The target was the addiction module toxin RelE from Methanosphaera.

Target sequence: MTYEVTMEKDLDKKLEEIQSVNFKEYTLFTKKVEQIQNYAPIMKNHRIHFNTFEKPLQDFKWVEVNDKILVFKLDTIKQEIHLCEYLPQEEVFE

Starting nanobody, numbered sequentially along the chain: QVQLQESGGGLVQPGGSLRLSCAASGRISPTNAMSWFRQAPGKEREFVATALGRAGGRFYADSVQGRFTVSRDNAKNTVYLQMNSLKPEDTAVYYCAIIKYTGGSPTDIYWGQGTQVTVSS

A model of the two together, with the target as the first chain:
Amino acid sequence: MTYEVTMEKDLDKKLEEIQSVNFKEYTLFTKKVEQIQNYAPIMKNHRIHFNTFEKPLQDFKWVEVNDKILVFKLDTIKQEIHLCEYLPQEEVFE
Amino acid sequence: QVQLQESGGGLVQPGGSLRLSCAASGRISPTNAMSWFRQAPGKEREFVATALGRAGGRFYADSVQGRFTVSRDNAKNTVYLQMNSLKPEDTAVYYCAIIKYTGGSPTDIYWGQGTQVTVSS
Repeated sequence: MTYEVTMEKDLDKKLEEIQSVNFKEYTLFTKKVEQIQNYAPIMKNHRIHFNTFEKPLQDFKWVEVNDKILVFKLDTIKQEIHLCEYLPQEEVFE
Repeated sequence: QVQLQESGGGLVQPGGSLRLSCAASGRISPTNAMSWFRQAPGKEREFVATALGRAGGRFYADSVQGRFTVSRDNAKNTVYLQMNSLKPEDTAVYYCAIIKYTGGSPTDIYWGQGTQVTVSS
């Protein structure tokens, strides 16, 4: 059972650019998304946890990839992963 | 200390538009999340939109996707919410928030006082 992946339009445009100028980075990004898809259905059974923003943005999770973070929202009921943003950690964290 | 002042709320008919502004007094960083939340009577406060990080990555609650646009002006320490195609269910007090995150944990959270948006015939 595979979670459906959607993404913000601005992120989609960013990924198109990355695909054209740094295919290695793009490939590693897509591998990370596949890992999220694989882990999402088994998380509760294996006590797997993604990093989560604490309140008040607690609906959003993040993972590291390519020395950046990928921010996403996970809906285990609808079985959806929504990719929100992909950027260097220093752009977001103090 | 950071203080936030929302403005731009009001009464509008369904289908109308409003633009909310939130100006911060004091020093904030471009890395801070600048977000909008709303609270309708009898309901819990809910996320609406955020401009996350220096690049201003923008994402939205499902209920406002395609109708609302968040933007930020770091030079003015101001975040905006352009609300189009307004519906009665958008009626709420809208709050802006500025959040400093360190590794997913907030070290500071600043809330505005709120501005009322009412969408009614």

Every structure here was modelled, and every gain, loss or tie is a computed estimate rather than a measurement.

The first variant combined Ser29→Arg in the nanobody's CDR1 with Pro106→Ala in CDR3. Ser29 had hydrogen-bonded to the target's Glu94, and Pro106 had rested against its Glu54. Predicted binding was essentially unchanged, so the starting design remained the template. Arg29 only grazed Glu94, while Ala106 made a backbone hydrogen bond to Glu54 and the binder's Ser105 lost its own. Neither original side chain seemed indispensable.

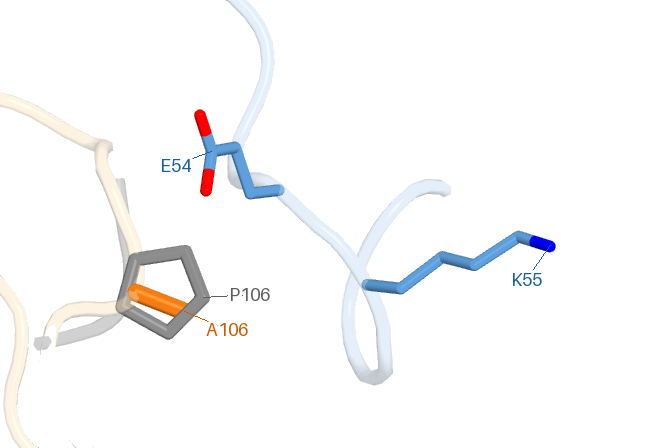
Pro106→Ala beside Glu54 and Lys55, with the old side chain gray, the new one orange and target residues blue. Throughout, dashed lines are the polar contacts of just the one model drawn; some don't hold up in repeat predictions, and the text doesn't count them.

Leu52→Gly in CDR2 came with Gly104→Ser in CDR3. Leu52 had lain against the target's Val71 and Val92, and Gly104 had bonded to its Glu54, backbone to backbone. This variant badly underperformed in silico. It could not be placed reliably, so lost hydrophobic packing and a disturbed CDR3 backbone were both possible causes.

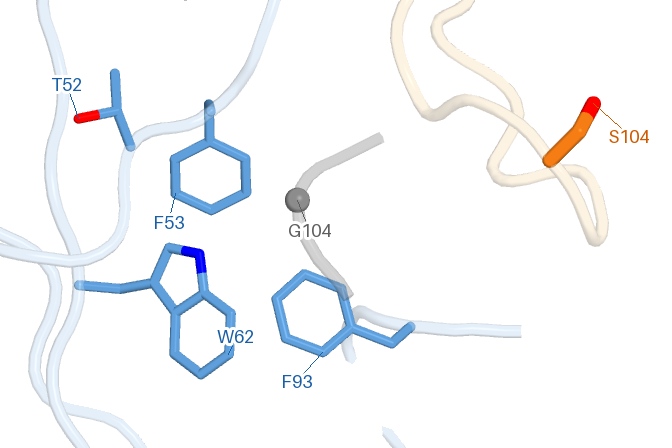
Gly104→Ser, laid onto the template's pose, near the target's Thr52, Phe53, Trp62 and Phe93.

Thr31→His (CDR1) and Arg54→His (CDR2) replaced residues that both touched the target's Glu91, Arg54 through a salt bridge and a backbone bond. Thr31 had also hydrogen-bonded to target Glu94. Binding was predicted to be much weaker, with no dependable pose. Histidine, shorter than arginine and mostly uncharged, may have been a poor substitute beside these glutamates.

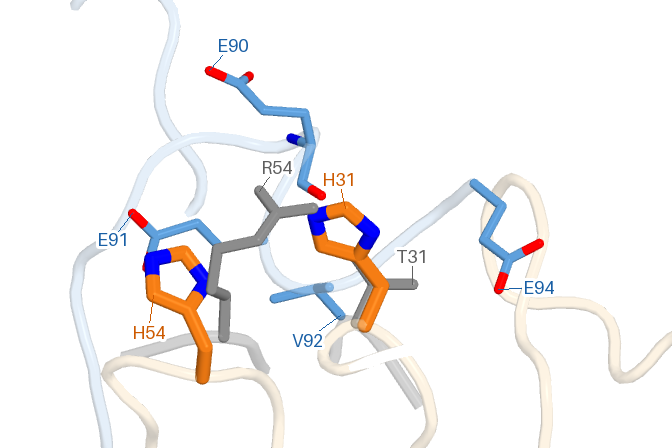
Thr31→His and Arg54→His with target residues Glu90, Glu91, Val92 and Glu94.

Gly57→Asp altered a CDR2 residue that had brushed the target's Glu85, and Gly104→Asp altered the backbone partner of its Glu54. The pair fell far below the template in silico and left the binding geometry uncertain. Adding carboxylates near glutamates could have caused repulsion, and either glycine may have been needed for its flexibility.

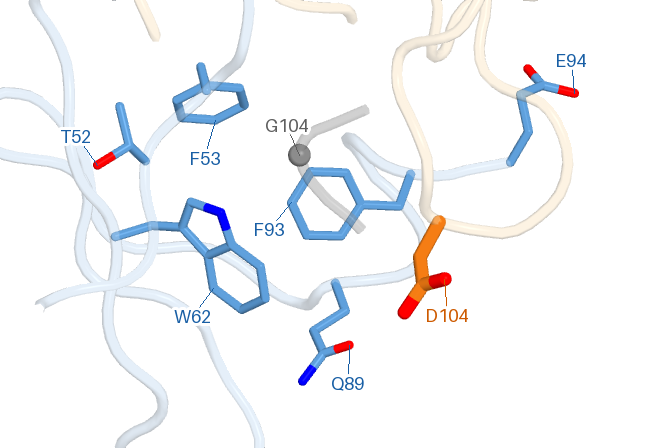
Gly104→Asp, laid onto the template's pose, near the target's Phe53, Trp62, Phe93 and Glu94.

Ser29→Tyr replaced a hydrogen-bond partner of the target's Glu94, while Gly103→Ile in CDR3 changed a residue lightly touching its Trp62 and Phe93. The prediction was for far weaker binding. Without a trustworthy pose, neither bulky newcomer could be singled out.

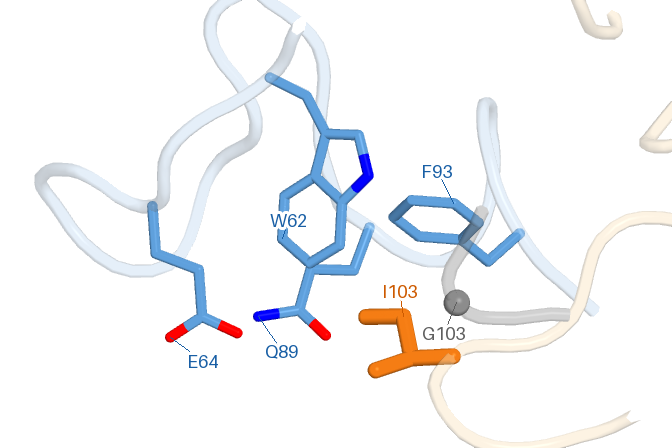
Gly103→Ile among the target's Trp62, Glu64, Gln89 and Phe93.

Ser35→Asn, at a CDR1 position that skimmed the target's Leu57, was paired with Gly104→Tyr at the backbone link to its Glu54. The variant underperformed in silico. Asn35 stayed peripheral, whereas Tyr104 leaned on the target's Trp62 and Phe93 and hydrogen-bonded to its Glu64 and Gln89. The binder's Gly103 gained a backbone bond to Glu94, but both position 104 and Tyr101 lost their bonds to Glu54's backbone, and Arg54 loosened from Glu91. The new contacts apparently did not repay those losses.

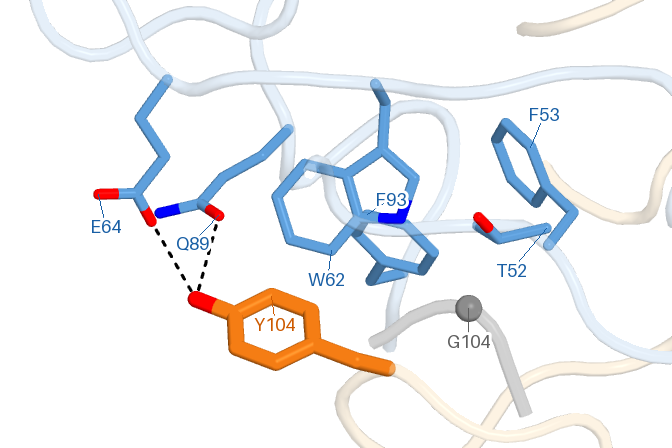
Gly104→Tyr with the target's Trp62, Glu64, Gln89 and Phe93.

Gly104→Arg, made alone, tested the same link to target Glu54. It was predicted to bind much more weakly. Arg104 reached the target's Asn51 and Trp62, but the backbone link vanished, as did binder Tyr101's bond to Leu57 and some of Arg54's hold on Glu91. Glycine can adopt backbone angles that other residues resist, and this loop probably relied on that freedom or on glycine's small size.

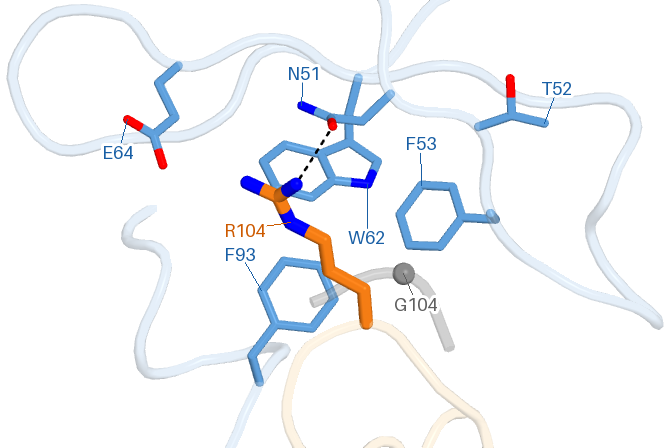
Gly104→Arg near the target's Asn51, Phe53 and Trp62.

Thr31→Ile, another single edit, changed a residue that touched the target's Glu91 and hydrogen-bonded to its Glu94. In silico it underperformed by a wide margin. Ile31 contacted Glu91, Val92 and Glu94, and the binder's Tyr60 gained a backbone bond to target Lys73. Isolating this edit suggested that position 31 needed a polar group, since isoleucine has none to offer the surrounding acids.

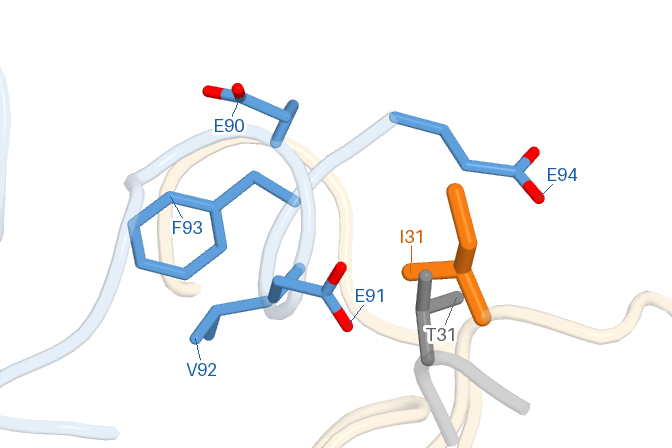
Thr31→Ile against the target's Glu91, Val92 and Glu94.

Thr31→Ser, at the same site by target Glu91 and Glu94, accompanied Thr102→Pro in CDR3, where threonine had only grazed the target's Phe93 and Glu94. Predicted binding weakened sharply, and no convincing pose emerged. Serine kept the hydroxyl, so suspicion fell on proline, which restricts the backbone and removes an amide hydrogen.

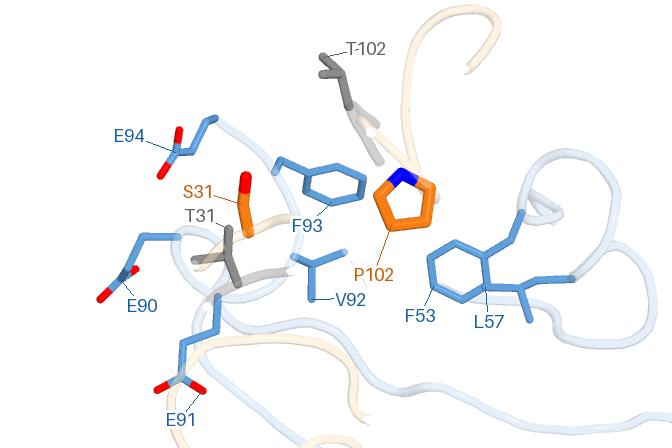
Thr31→Ser and Thr102→Pro near the target's Phe53, Glu91, Phe93 and Glu94.

Gly57→Arg and Gly104→Gln revisited the glycines beside the target's Glu85 and Glu54. This variant greatly underperformed in silico and had no reliable placement. Acidic and basic replacements had now both fared poorly, pointing more toward shape or flexibility than charge, although the Gly104 edit alone might have explained it.

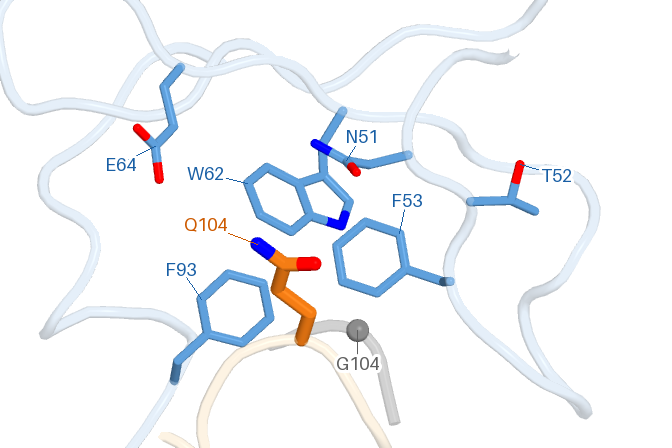
Gly104→Gln near the target's Asn51, Phe53, Trp62 and Phe93.

Tyr101→His and Ile109→Tyr both lay in CDR3. Tyr101 had nestled among the target's Phe53, Leu57 and Phe93 while hydrogen-bonding to the backbones of its Glu54, Leu57 and Glu94. Ile109 had covered target Pro56. Much weaker binding was predicted, and the pose was unresolved. Histidine probably lacked tyrosine's reach, though a larger ring against Pro56 might also have interfered.

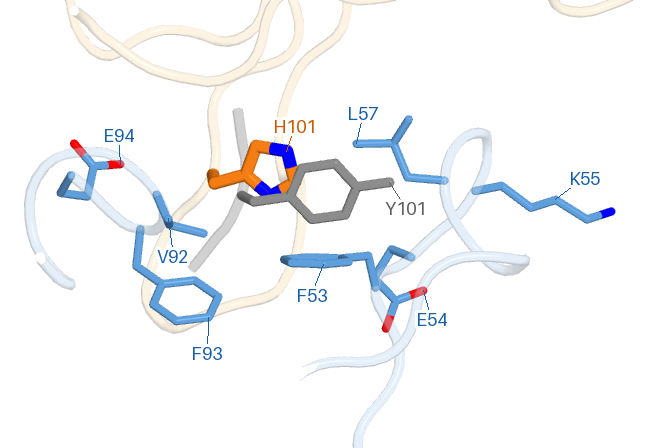
Tyr101→His with the target's Phe53, Glu54, Leu57, Phe93 and Glu94.

Ala33→Phe enlarged a CDR1 residue that had scarcely reached the target's Leu57. It outperformed the template in silico and took its place. The ring settled against the target's Phe53, Leu57 and Val92, likely filling hydrophobic space that alanine had left open. The binder's Leu52 also gained contact with Leu87, and Tyr60 a backbone bond to Lys73. Arg54 lost part of its hold on target Glu91, evidently an affordable cost.

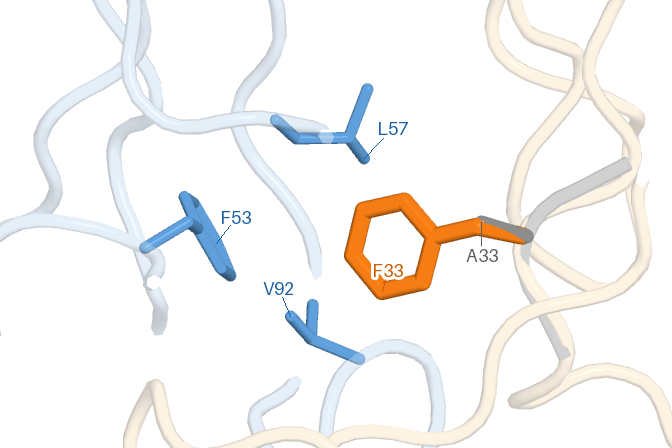
Ala33→Phe among the target's Phe53, Leu57 and Val92.

On this template, Thr31→Ser was combined with Lys100→Arg in CDR3. Thr31 had touched the target's Glu91, Val92 and Phe93 and hydrogen-bonded to its Glu94, against which Lys100 also lay. The variant was predicted to bind more tightly, and both edits were carried forward. Ser31 kept the hydrogen bond and Arg100 stayed against Glu94, while the binder's Asn32 bonded to that glutamate and Phe59 touched target Val71. Neither edit could be credited alone, but serine's success here strengthened the earlier suspicion of Pro102.

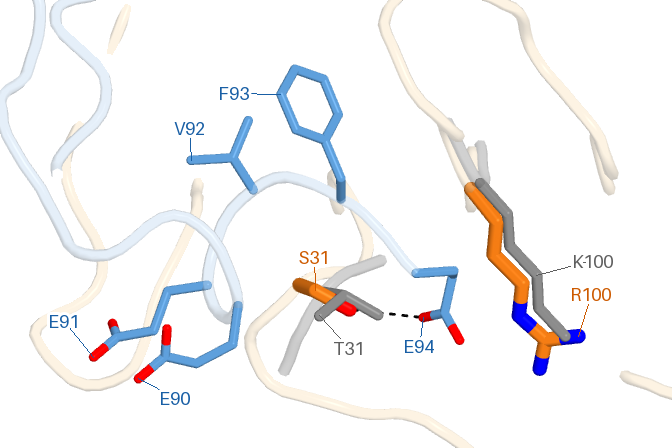
Thr31→Ser and Lys100→Arg by the target's Glu91, Val92, Phe93 and Glu94.

Pro30→Val changed a CDR1 residue at the fringe of the target's Glu91, and Phe59→Leu a CDR2 residue seated on its Phe60, Val71 and Cys84. The result was a tie in silico, and the template stayed. Leu59 retained those partners and Val30 moved against Glu91, while binder Ser31 slipped off Val92. A nonaromatic hydrophobe seemed adequate at position 59.

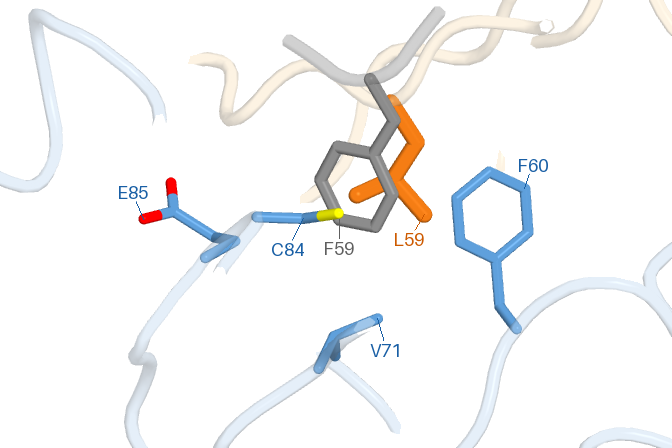
Phe59→Leu over the target's Phe60, Val71, Cys84 and Glu85.

Arg58→Thr removed a CDR2 salt bridge to the target's Asp10, and Gly103→Ser changed the residue skirting its Trp62 and Phe93. Predicted binding hardly moved, so neither was kept. Thr58 merely brushed the target's Glu8, Cys84 and Glu85, and Ser103 remained marginal. The salt bridge apparently contributed little, as is common when charges are exposed to water.

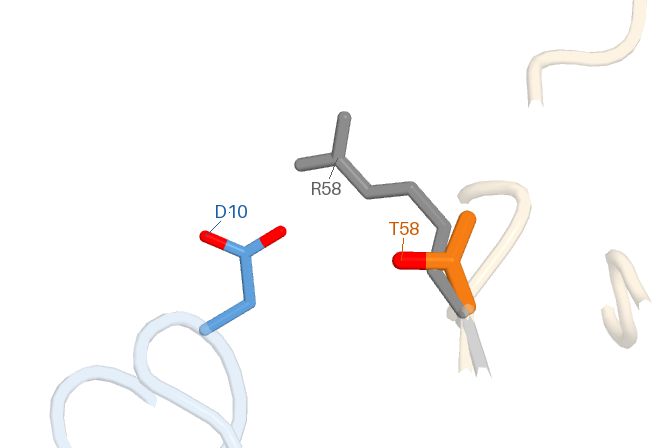
Arg58→Thr and the target's Asp10.

Tyr101→Leu and Gly104→Leu changed both CDR3 residues bonded to the backbone of target Glu54, including the ring lodged among Phe53, Leu57 and Phe93. The variant heavily underperformed in silico. Leu101 kept Phe53, Phe93 and the backbone bond to Glu94, but lost Leu57 and Glu54, and Leu104 touched only target Trp62. The binder's Phe33 and Leu52 also lost packing. Hydrophobicity alone seemed unable to replace the hydrogen bonds, though either edit could have been responsible.

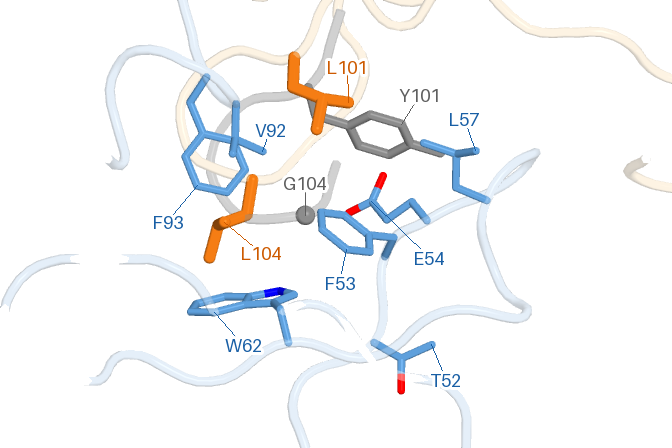
Tyr101→Leu and Gly104→Leu near the target's Phe53, Glu54, Leu57, Trp62 and Phe93.

Ser31→Arg replaced the hydroxyl bonded to the target's Glu94, beside Glu91 and Val92, and Gly103→Tyr put a ring where glycine had grazed its Trp62 and Phe93. The variant matched the template in silico and was not adopted. Arg31 lay along Glu91 and Glu94 and bonded to the backbone of target Glu90, while Tyr103 met Trp62 and Phe93 and bonded to target Gln89. The binder's Asn32 lost its bond to Glu94. Gains and losses may have cancelled, but both positions could evidently accommodate a large side chain.

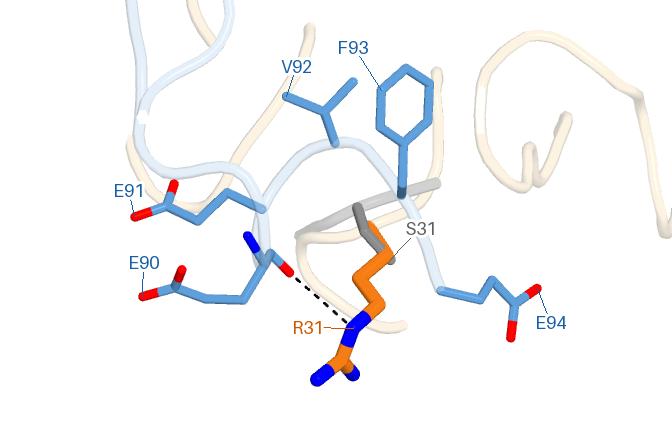
Ser31→Arg beside the target's Glu90, Glu91 and Glu94.

Asn32→Glu changed a CDR1 hydrogen-bond partner of the target's Glu94, alongside Phe59→Leu over its Phe60, Val71 and Cys84. Weaker binding was predicted. Glu32 found no lasting partner, and neighboring Ser31 lost its packing against the target, while Leu59 traded Cys84 for Glu85. Because Leu59 had been tolerated earlier, repulsion between Glu32 and Glu94 was the likelier cause.

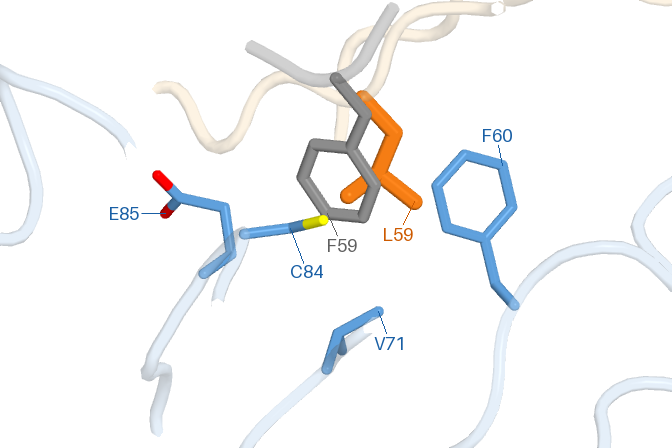
Phe59→Leu with the target's Phe60, Val71, Cys84 and Glu85.

Ile28→Thr changed a CDR1 residue with no persistent target contact, and Arg58→Ala removed the salt bridge to target Asp10. This variant outperformed the template in silico and replaced it. Thr28 remained away from the target, and Ala58 only skimmed its Glu8, Cys84 and Glu85. The contacts did not explain the gain, but the salt bridge again appeared dispensable.

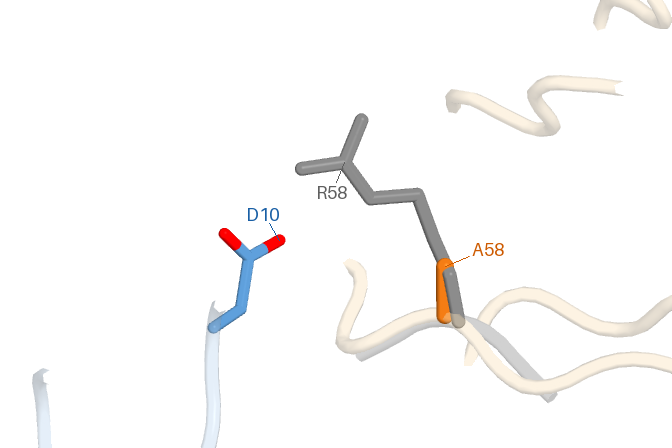
Arg58→Ala and the target's Asp10.

That variant was the best overall, carrying Ile28→Thr, Thr31→Ser, Ala33→Phe, Arg58→Ala and Lys100→Arg. It was predicted to bind far more tightly than the starting nanobody, with a confidently modelled interface.

Its sequence: QVQLQESGGGLVQPGGSLRLSCAASGRTSPSNFMSWFRQAPGKEREFVATALGRAGGAFYADSVQGRFTVSRDNAKNTVYLQMNSLKPEDTAVYYCAIIRYTGGSPTDIYWGQGTQVTVSS

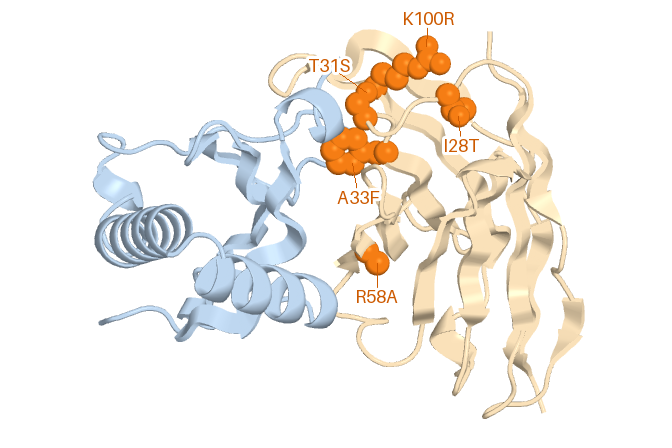
The final complex, with the target pale blue, the binder pale orange and side chains that differ from the start shown as orange spheres.

The predictions favored a binder that filled the target's hydrophobic patch around Phe53, Leu57, Val92 and Phe93. Phenylalanine at binder position 33 gave the only gain traceable to one edit, and Tyr101 supplied both a ring and hydrogen bonds to the target's backbone. Around them, the binder's Phe37, Ile99, Ile109 and Trp111 covered target Pro56, Phe47 met Leu57 and Phe60, and Leu52 met Leu87 and Val92. Binder position 59 accepted phenylalanine or leucine over the target's Phe60 and Val71.

Near the target's Glu91 and Glu94, the predictions favored hydrogen-bond donors such as the binder's Ser31 and Asn32, with Arg54 and Arg100 alongside. They disfavored isoleucine at 31 and, less certainly, an acid at 32 or proline at 102. Binder position 58 needed no salt bridge, and position 103 tolerated serine or tyrosine. Most consistently, they favored keeping the binder's Gly104 against the backbone of target Glu54: every variant that replaced it was predicted to bind more weakly, even when the new side chain found contacts of its own.